The target is bacterial ribose-5-phosphate isomerase B, an enzyme that interconverts ribose 5-phosphate and ribulose 5-phosphate. The site spans two strands, the end of a helix and neighbouring loops, and the design facing it is a 65-residue minibinder with an N-terminal loop and two helices. All structures here are predicted, and every verdict on binding comes from scoring their interfaces, not from measurement.

Target sequence: MKEEFIYIGSDHGGFSLKQVIKDCLDRKGILYKDVGSDSAEIVRYPTYAEEVALAVSEHRATRGILICSTGIGMSIVANRFKGVRASLCTDSYMGKITRAHNDSNILCLGGKITGELEAVDILENWLTTEFEGGRHTISLGLIEELDCNGK

Starting binder sequence: SRKAETPEQAIGTIATLLEFGGELVAKYGKKDPKRLRRIMEKVARLIASDIENLIELLEEQARRQ

Predicted starting complex, target first:
Amino acid sequence: MKEEFIYIGSDHGGFSLKQVIKDCLDRKGILYKDVGSDSAEIVRYPTYAEEVALAVSEHRATRGILICSTGIGMSIVANRFKGVRASLCTDSYMGKITRAHNDSNILCLGGKITGELEAVDILENWLTTEFEGGRHTISLGLIEELDCNGK
Amino acid sequence: SRKAETPEQAIGTIATLLEFGGELVAKYGKKDPKRLRRIMEKVARLIASDIENLIELLEEQARRQ
């Protein structure tokens, strides 16, 4: 049984696309918490990235979604947190593969780069694709070793 | 792994879900009770899963002593 509880956040540059993503989650009956931003605030995308990434790192959310202008800054901040595997996806194939091969637990999108239709396709692949395991588990193990050694 | 790795983390995830449930009751309680019921059933399953994980973690801790 795979129940989802997704934290979603954006800055101003990702706000419009975030609403499209939330509508998609609503239609699919997926539980989510929108951590903001909910205003025209222009700065501080790291604050929203931190809240989502920490929730995923501490297992309070099953996965996360972060949206800014390009998605790049969100992925940089989110990947600073233990256990987070944040993937910037610009097409639906990347959404599929990052799940299948990287067991991505945070999806990053660029609200100024990716159109609404492509973003929904990315999200659908990212939501539904299972981690393949096998040789990919070895790679995840090596990543986990970096977390331990970086302390 | 997406599961909490310590009893303290598992307790934290359960608390977060309870708080979220309270927010949903406030949002949908009078407006859409059928939707609230469906959503709360999913929240309940997540809590049950976290409790099972908490029990497993505590049993593993006891076995190592």

Each trial edits the current lead, the best design so far. Residues belong to the binder unless assigned to the target.

## Trial 1: S1V+E5D

S1 and E5, in the N-terminal loop, both graze target H59. With S1V+E5D, predicted binding is weaker. The variant cannot be placed reliably on the target, and such faint original contacts do not explain the loss.

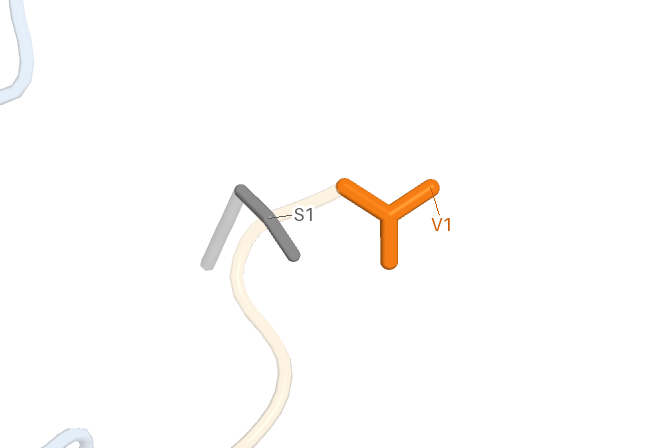
S1V laid onto the earlier pose, with the old side chain gray and the new one orange; target residues, blue elsewhere, are too distant to appear. Dashes in these pictures mark polar contacts in a single prediction; only those that persist from model to model count as bonds in the text.

## Trial 2: Q9L+G12Y

In helix 1, Q9 brushes target E58 and H59, while G12 just reaches target R60. Q9L+G12Y is predicted to impair binding severely, and no dependable pose emerges. A tyrosine ring may not fit where glycine was, although the loss of the polar glutamine could also matter.

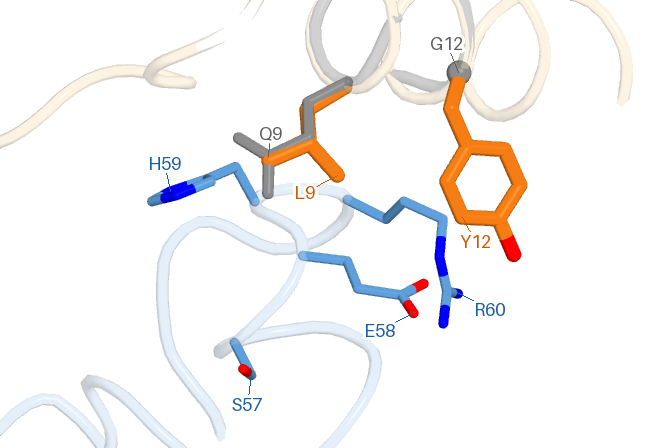
Q9L+G12Y laid onto the earlier pose, beside target S57, E58, H59 and R60.

## Trial 3: T13Y

T13Y puts an aromatic ring where threonine in helix 1 rests against target H59 and R60. Computed binding goes down sharply. The binder's placement becomes uncertain, plausibly because tyrosine is too large for the space between the helix and this target loop.

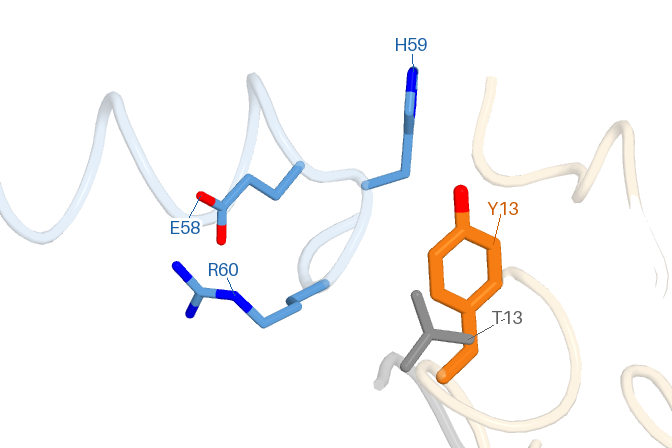
T13Y with target E58, H59 and R60.

## Trial 4: S1Q

S1Q lengthens the first residue, which lightly touches target H59. The edit is predicted to be harmless but brings no gain, and it is not kept. Q1 makes no consistent target contact, suggesting that the tip of the chain contributes little.

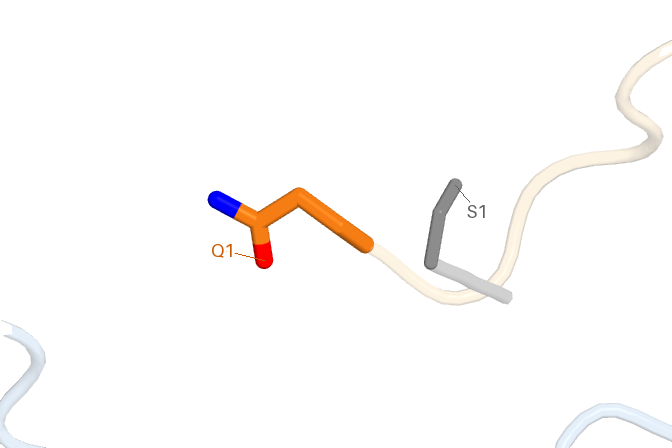
S1Q, with no target residue near enough to be drawn.

## Trial 5: R2K+R45P

Loop residue R2 lies near the like charge of target R99, and R45 in helix 2 forms a salt bridge with target E3. R2K+R45P is far inferior by the score, with no trustworthy pose. Proline cannot keep the bridge and tends to break helices, which makes it a likely but unproven cause.

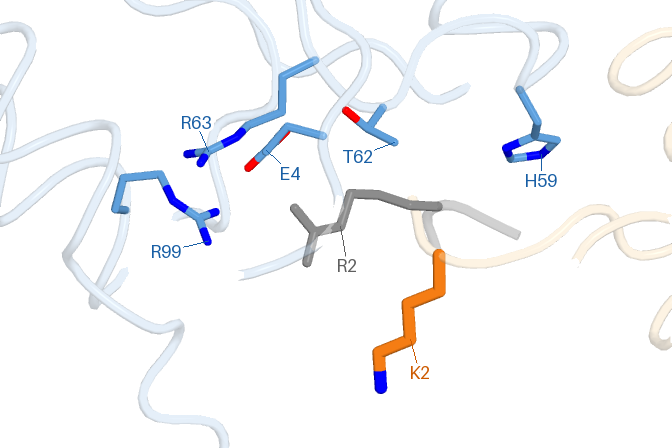
R2K with target E4, H59, T62, R63 and R99.

## Trial 6: A4S

A4S adds a hydroxyl to a loop alanine that only skims target H59. Predicted binding is much weaker. The complex is poorly defined, and the original contact offers no clear reason why so small a change costs so much.

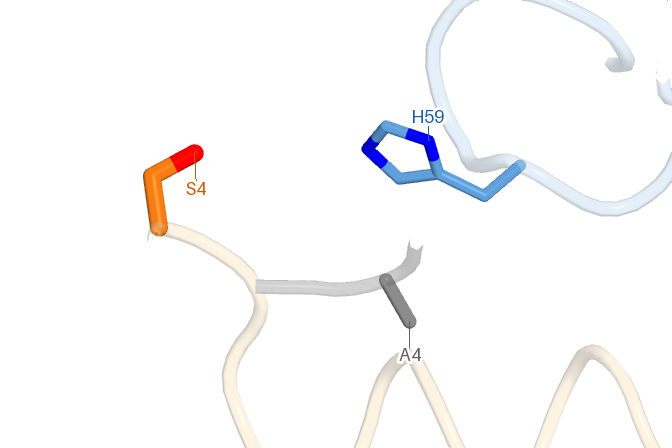
A4S laid onto the earlier pose, next to target H59.

## Trial 7: E5D+E23R

E5 has marginal contact with target H59, whereas E23 in helix 1 forms a salt bridge with target K33. E5D+E23R is predicted to be very harmful and leaves the pose unresolved. Arginine would probably repel the target lysine, but E5D, also present in trial 1, may share the blame.

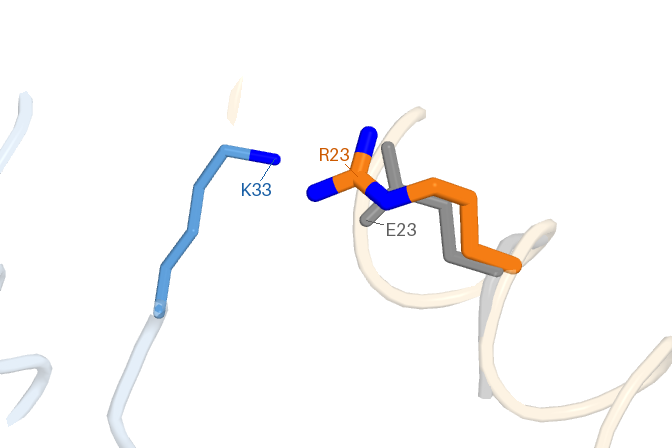
E23R laid onto the earlier pose, with target K33.

## Trial 8: G12W+K42M

G12 sits just within reach of target R60. K42, in helix 2, lies against target E3 and L31 and hydrogen-bonds to the backbone of target G29. G12W+K42M sends computed binding far down, and the binder has no reliable position. As in trial 2, bulk at position 12 is suspect, though methionine also lacks lysine's hydrogen-bonding group.

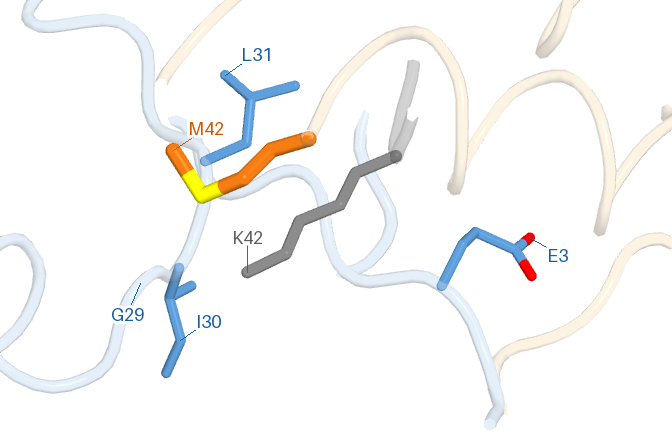
K42M with target E3, G29, I30 and L31.

## Trial 9: R2Y+A4G

R2Y+A4G replaces the arginine near target R99 and the alanine grazing target H59. The pair is predicted to impair binding greatly. No firm pose is available to inspect, but an ill-fitting ring or a more flexible loop could each be responsible.

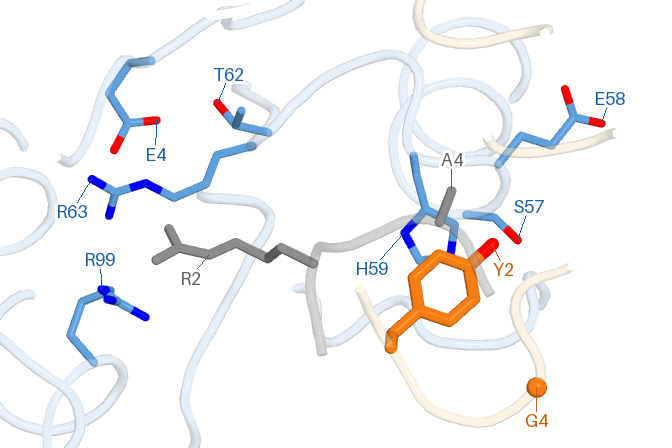
R2Y+A4G laid onto the earlier pose, with target residues including H59, T62, R63 and R99.

## Trial 10: R2E+R45A

R2E+R45A reverses the charge near target R99 and removes the side chain that pairs with target E3. The variant is inferior by the score, and its contacts are uncertain. Any benefit from relieving repulsion may be outweighed by the missing salt bridge, but the effects cannot be separated.

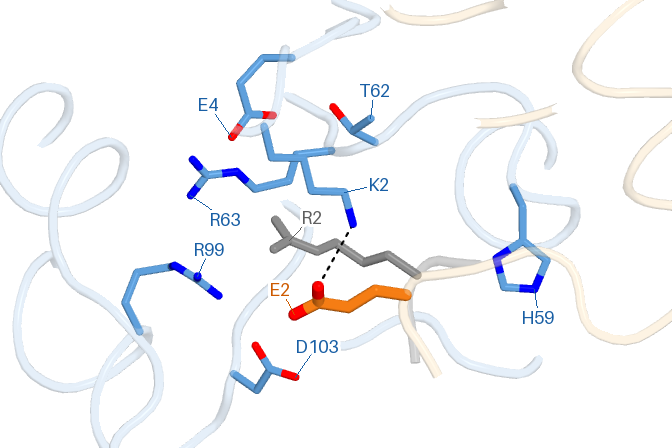
R2E with target residues including E4, H59, R63 and R99.

## Trial 11: R2K+K42Q

R2K+K42Q keeps a positive charge near target R99 while neutralising the lysine that meets target E3, G29 and L31. Computed binding drops steeply, and no convincing arrangement is found. R2K also features in trial 5, so this seemingly conservative edit cannot be assumed innocent.

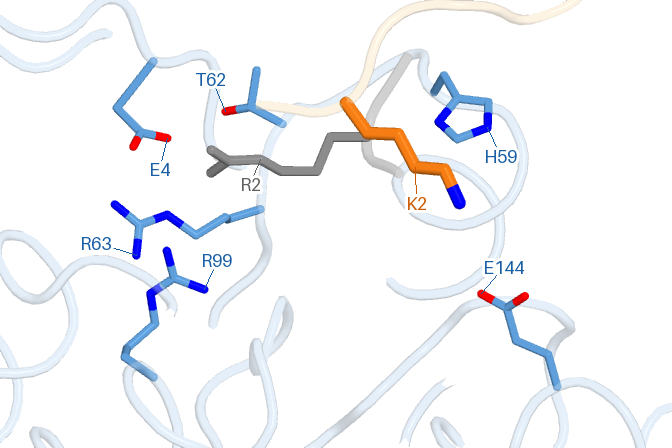
R2K with target residues including H59, R63, R99 and E144.

## Trial 12: T13A

T13A shrinks the helix 1 residue that presses against target H59 and R60. Predicted binding is much stronger, and this variant replaces the starting design as the current lead. A13 only brushes those two residues, and the salt bridge from R35 to target D26 disappears. Taken with T13Y, the result suggests that space is tight here and that a small side chain lets the helix settle more comfortably.

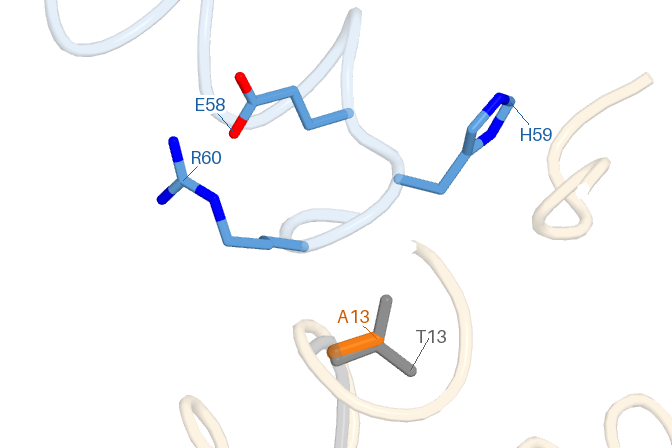
T13A with target E58, H59 and R60.

## Trial 13: R2N+L46R

In the current lead, R2 makes a backbone hydrogen bond to target H59 and leans on target R63, close to the positive charges of both that residue and target R99. L46, in helix 2, lies against target E3. R2N+L46R is predicted to improve binding, and both edits are carried forward.

N2 keeps the backbone bond, adds hydrogen bonds to target H59 and the backbone of target V56 and A61, and nestles against target H59 and T62. R46 retains contact with target E3 and hydrogen-bonds to its backbone. Elsewhere, E5 and Q9 settle against target H59 as A4 loses that packing, and R35 regains its bridge to target D26. Exchanging a repelled charge for a compact amide probably helps, as may arginine beside an acidic residue, but neither edit is tested alone.

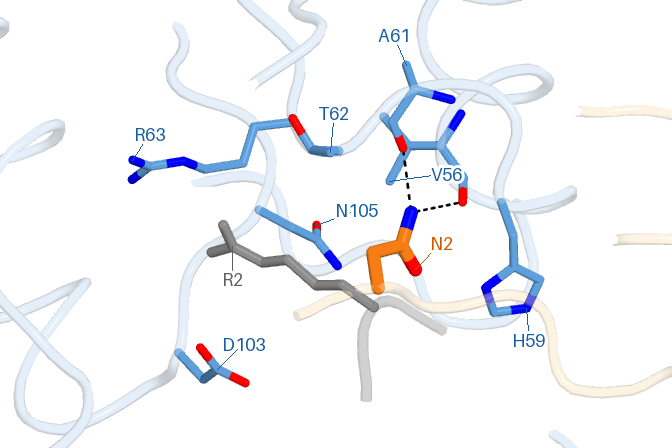
R2N with target residues including V56, H59, A61, T62 and R63.

## Trial 14: I39K

I39K puts a long, charged side chain in helix 2, where isoleucine scarcely reaches target L31. Computed binding is essentially unchanged, so the current lead stays. Both K39 and K42 now rest on target L31, while the bridge from R35 to target D26 is lost. These changes may offset each other.

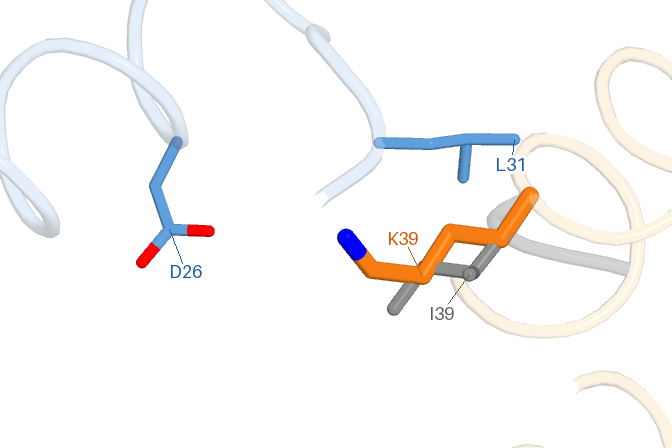
I39K with target D26 and L31.

## Trial 15: F20Y

F20, in helix 1, is seated against target F5, L31, Y32 and K33, and F20Y adds a hydroxyl to its ring. The edit is predicted to be harmful and is dropped. Y20 hydrogen-bonds to the backbone of target Y32 and still meets target F5 and K33, but no longer packs against target L31. N2 also loses its backbone bond to target H59. Accommodating the hydroxyl may shift the binder at a cost greater than the new bond repays.

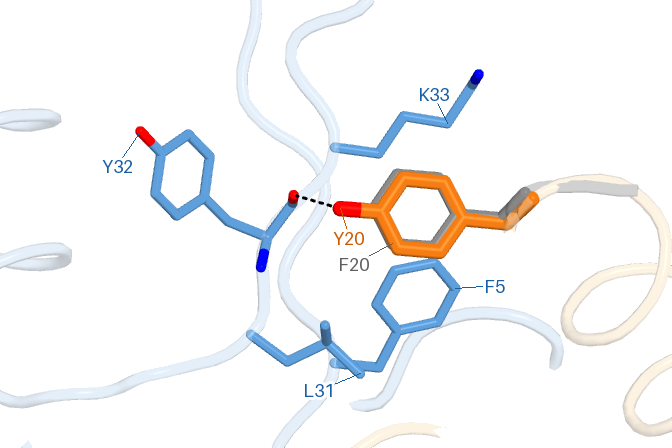
F20Y with target F5, L31, Y32 and K33.

## Trial 16: K3N

Loop residue K3 touches target M1 and hydrogen-bonds through its own backbone to target H59. K3N is about level by the score and is not retained. N3 trades the contact with target M1 for a hydrogen bond to target K2. The backbone bond survives, which may explain why the swap matters little.

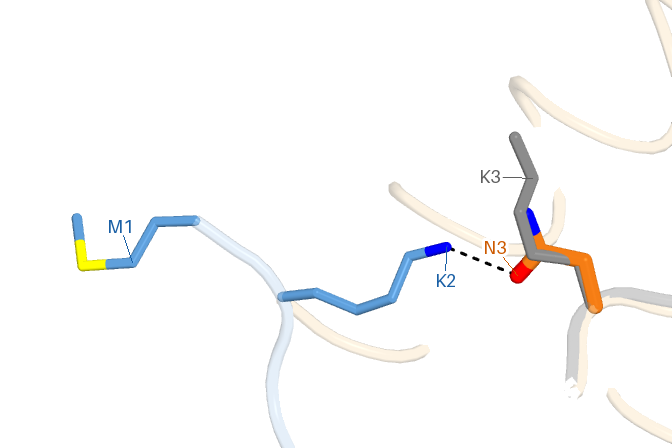
K3N with target M1 and K2.

## Trial 17: I39L+K42L

I39 grazes target L31, while K42 lies against target E3 and G29 and bonds to the latter's backbone. I39L+K42L is predicted to be helpful, and the variant becomes the current lead. L39 remains peripheral, but L42 gives up lysine's contacts to pack against target L31, and R46 now also reaches target F5. Better hydrophobic packing at position 42 is a plausible reason, although a contribution from I39L cannot be excluded.

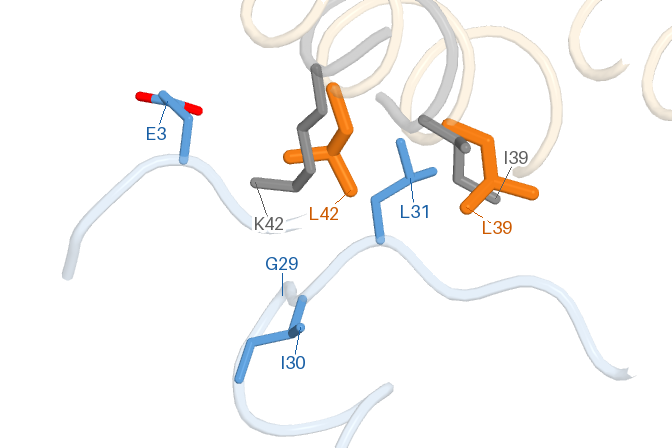
I39L+K42L with target E3, G29, I30 and L31.

## The resulting design and the target's preferences

The best design of the series carries R2N+T13A+I39L+K42L+L46R. Its predicted binding is far stronger than that of the start, and its interface is modelled with confidence.

Final binder sequence: SNKAETPEQAIGAIATLLEFGGELVAKYGKKDPKRLRRLMELVARRIASDIENLIELLEEQARRQ

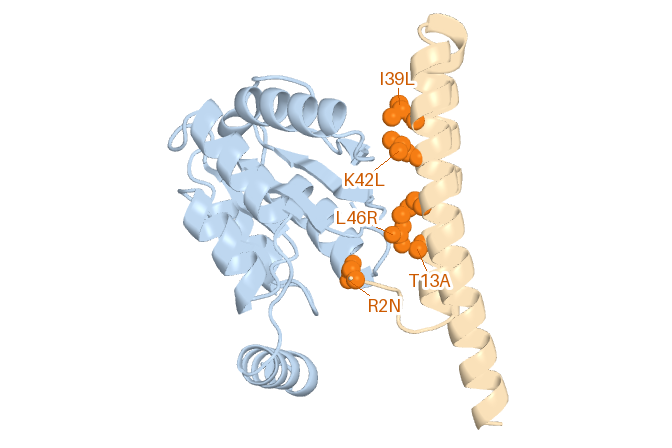
The whole final complex, with the target pale blue, the binder pale orange and the side chains that differ from the start as orange spheres.

Around target H59 and R60, the predictions favor a close fit with little bulk. Alanine at position 13 is the only improvement traced to a single edit, and T16 supplies nearby packing against target R60. In the binder's loop, the favored arrangement has a neutral, hydrogen-bonding asparagine at position 2, a backbone bond from position 3 and alanine retained at position 4.

Over target F5 and L31, the predictions favor a hydrophobic face made of L17, F20, L42 and V43, with phenylalanine preferred to tyrosine. Complementary charges flank it: E23 pairs with target K33, and R45 and R46 lie against target E3. Positions 1, 3 and 39 each tolerate at least one polar replacement.

The predictions argue against tyrosine at position 13 and an added hydroxyl at position 4 or 20. With less certainty, because the edits come in pairs, they also discourage aromatic bulk at position 12, positive charge at position 2 or 23, and replacing R45, especially with proline.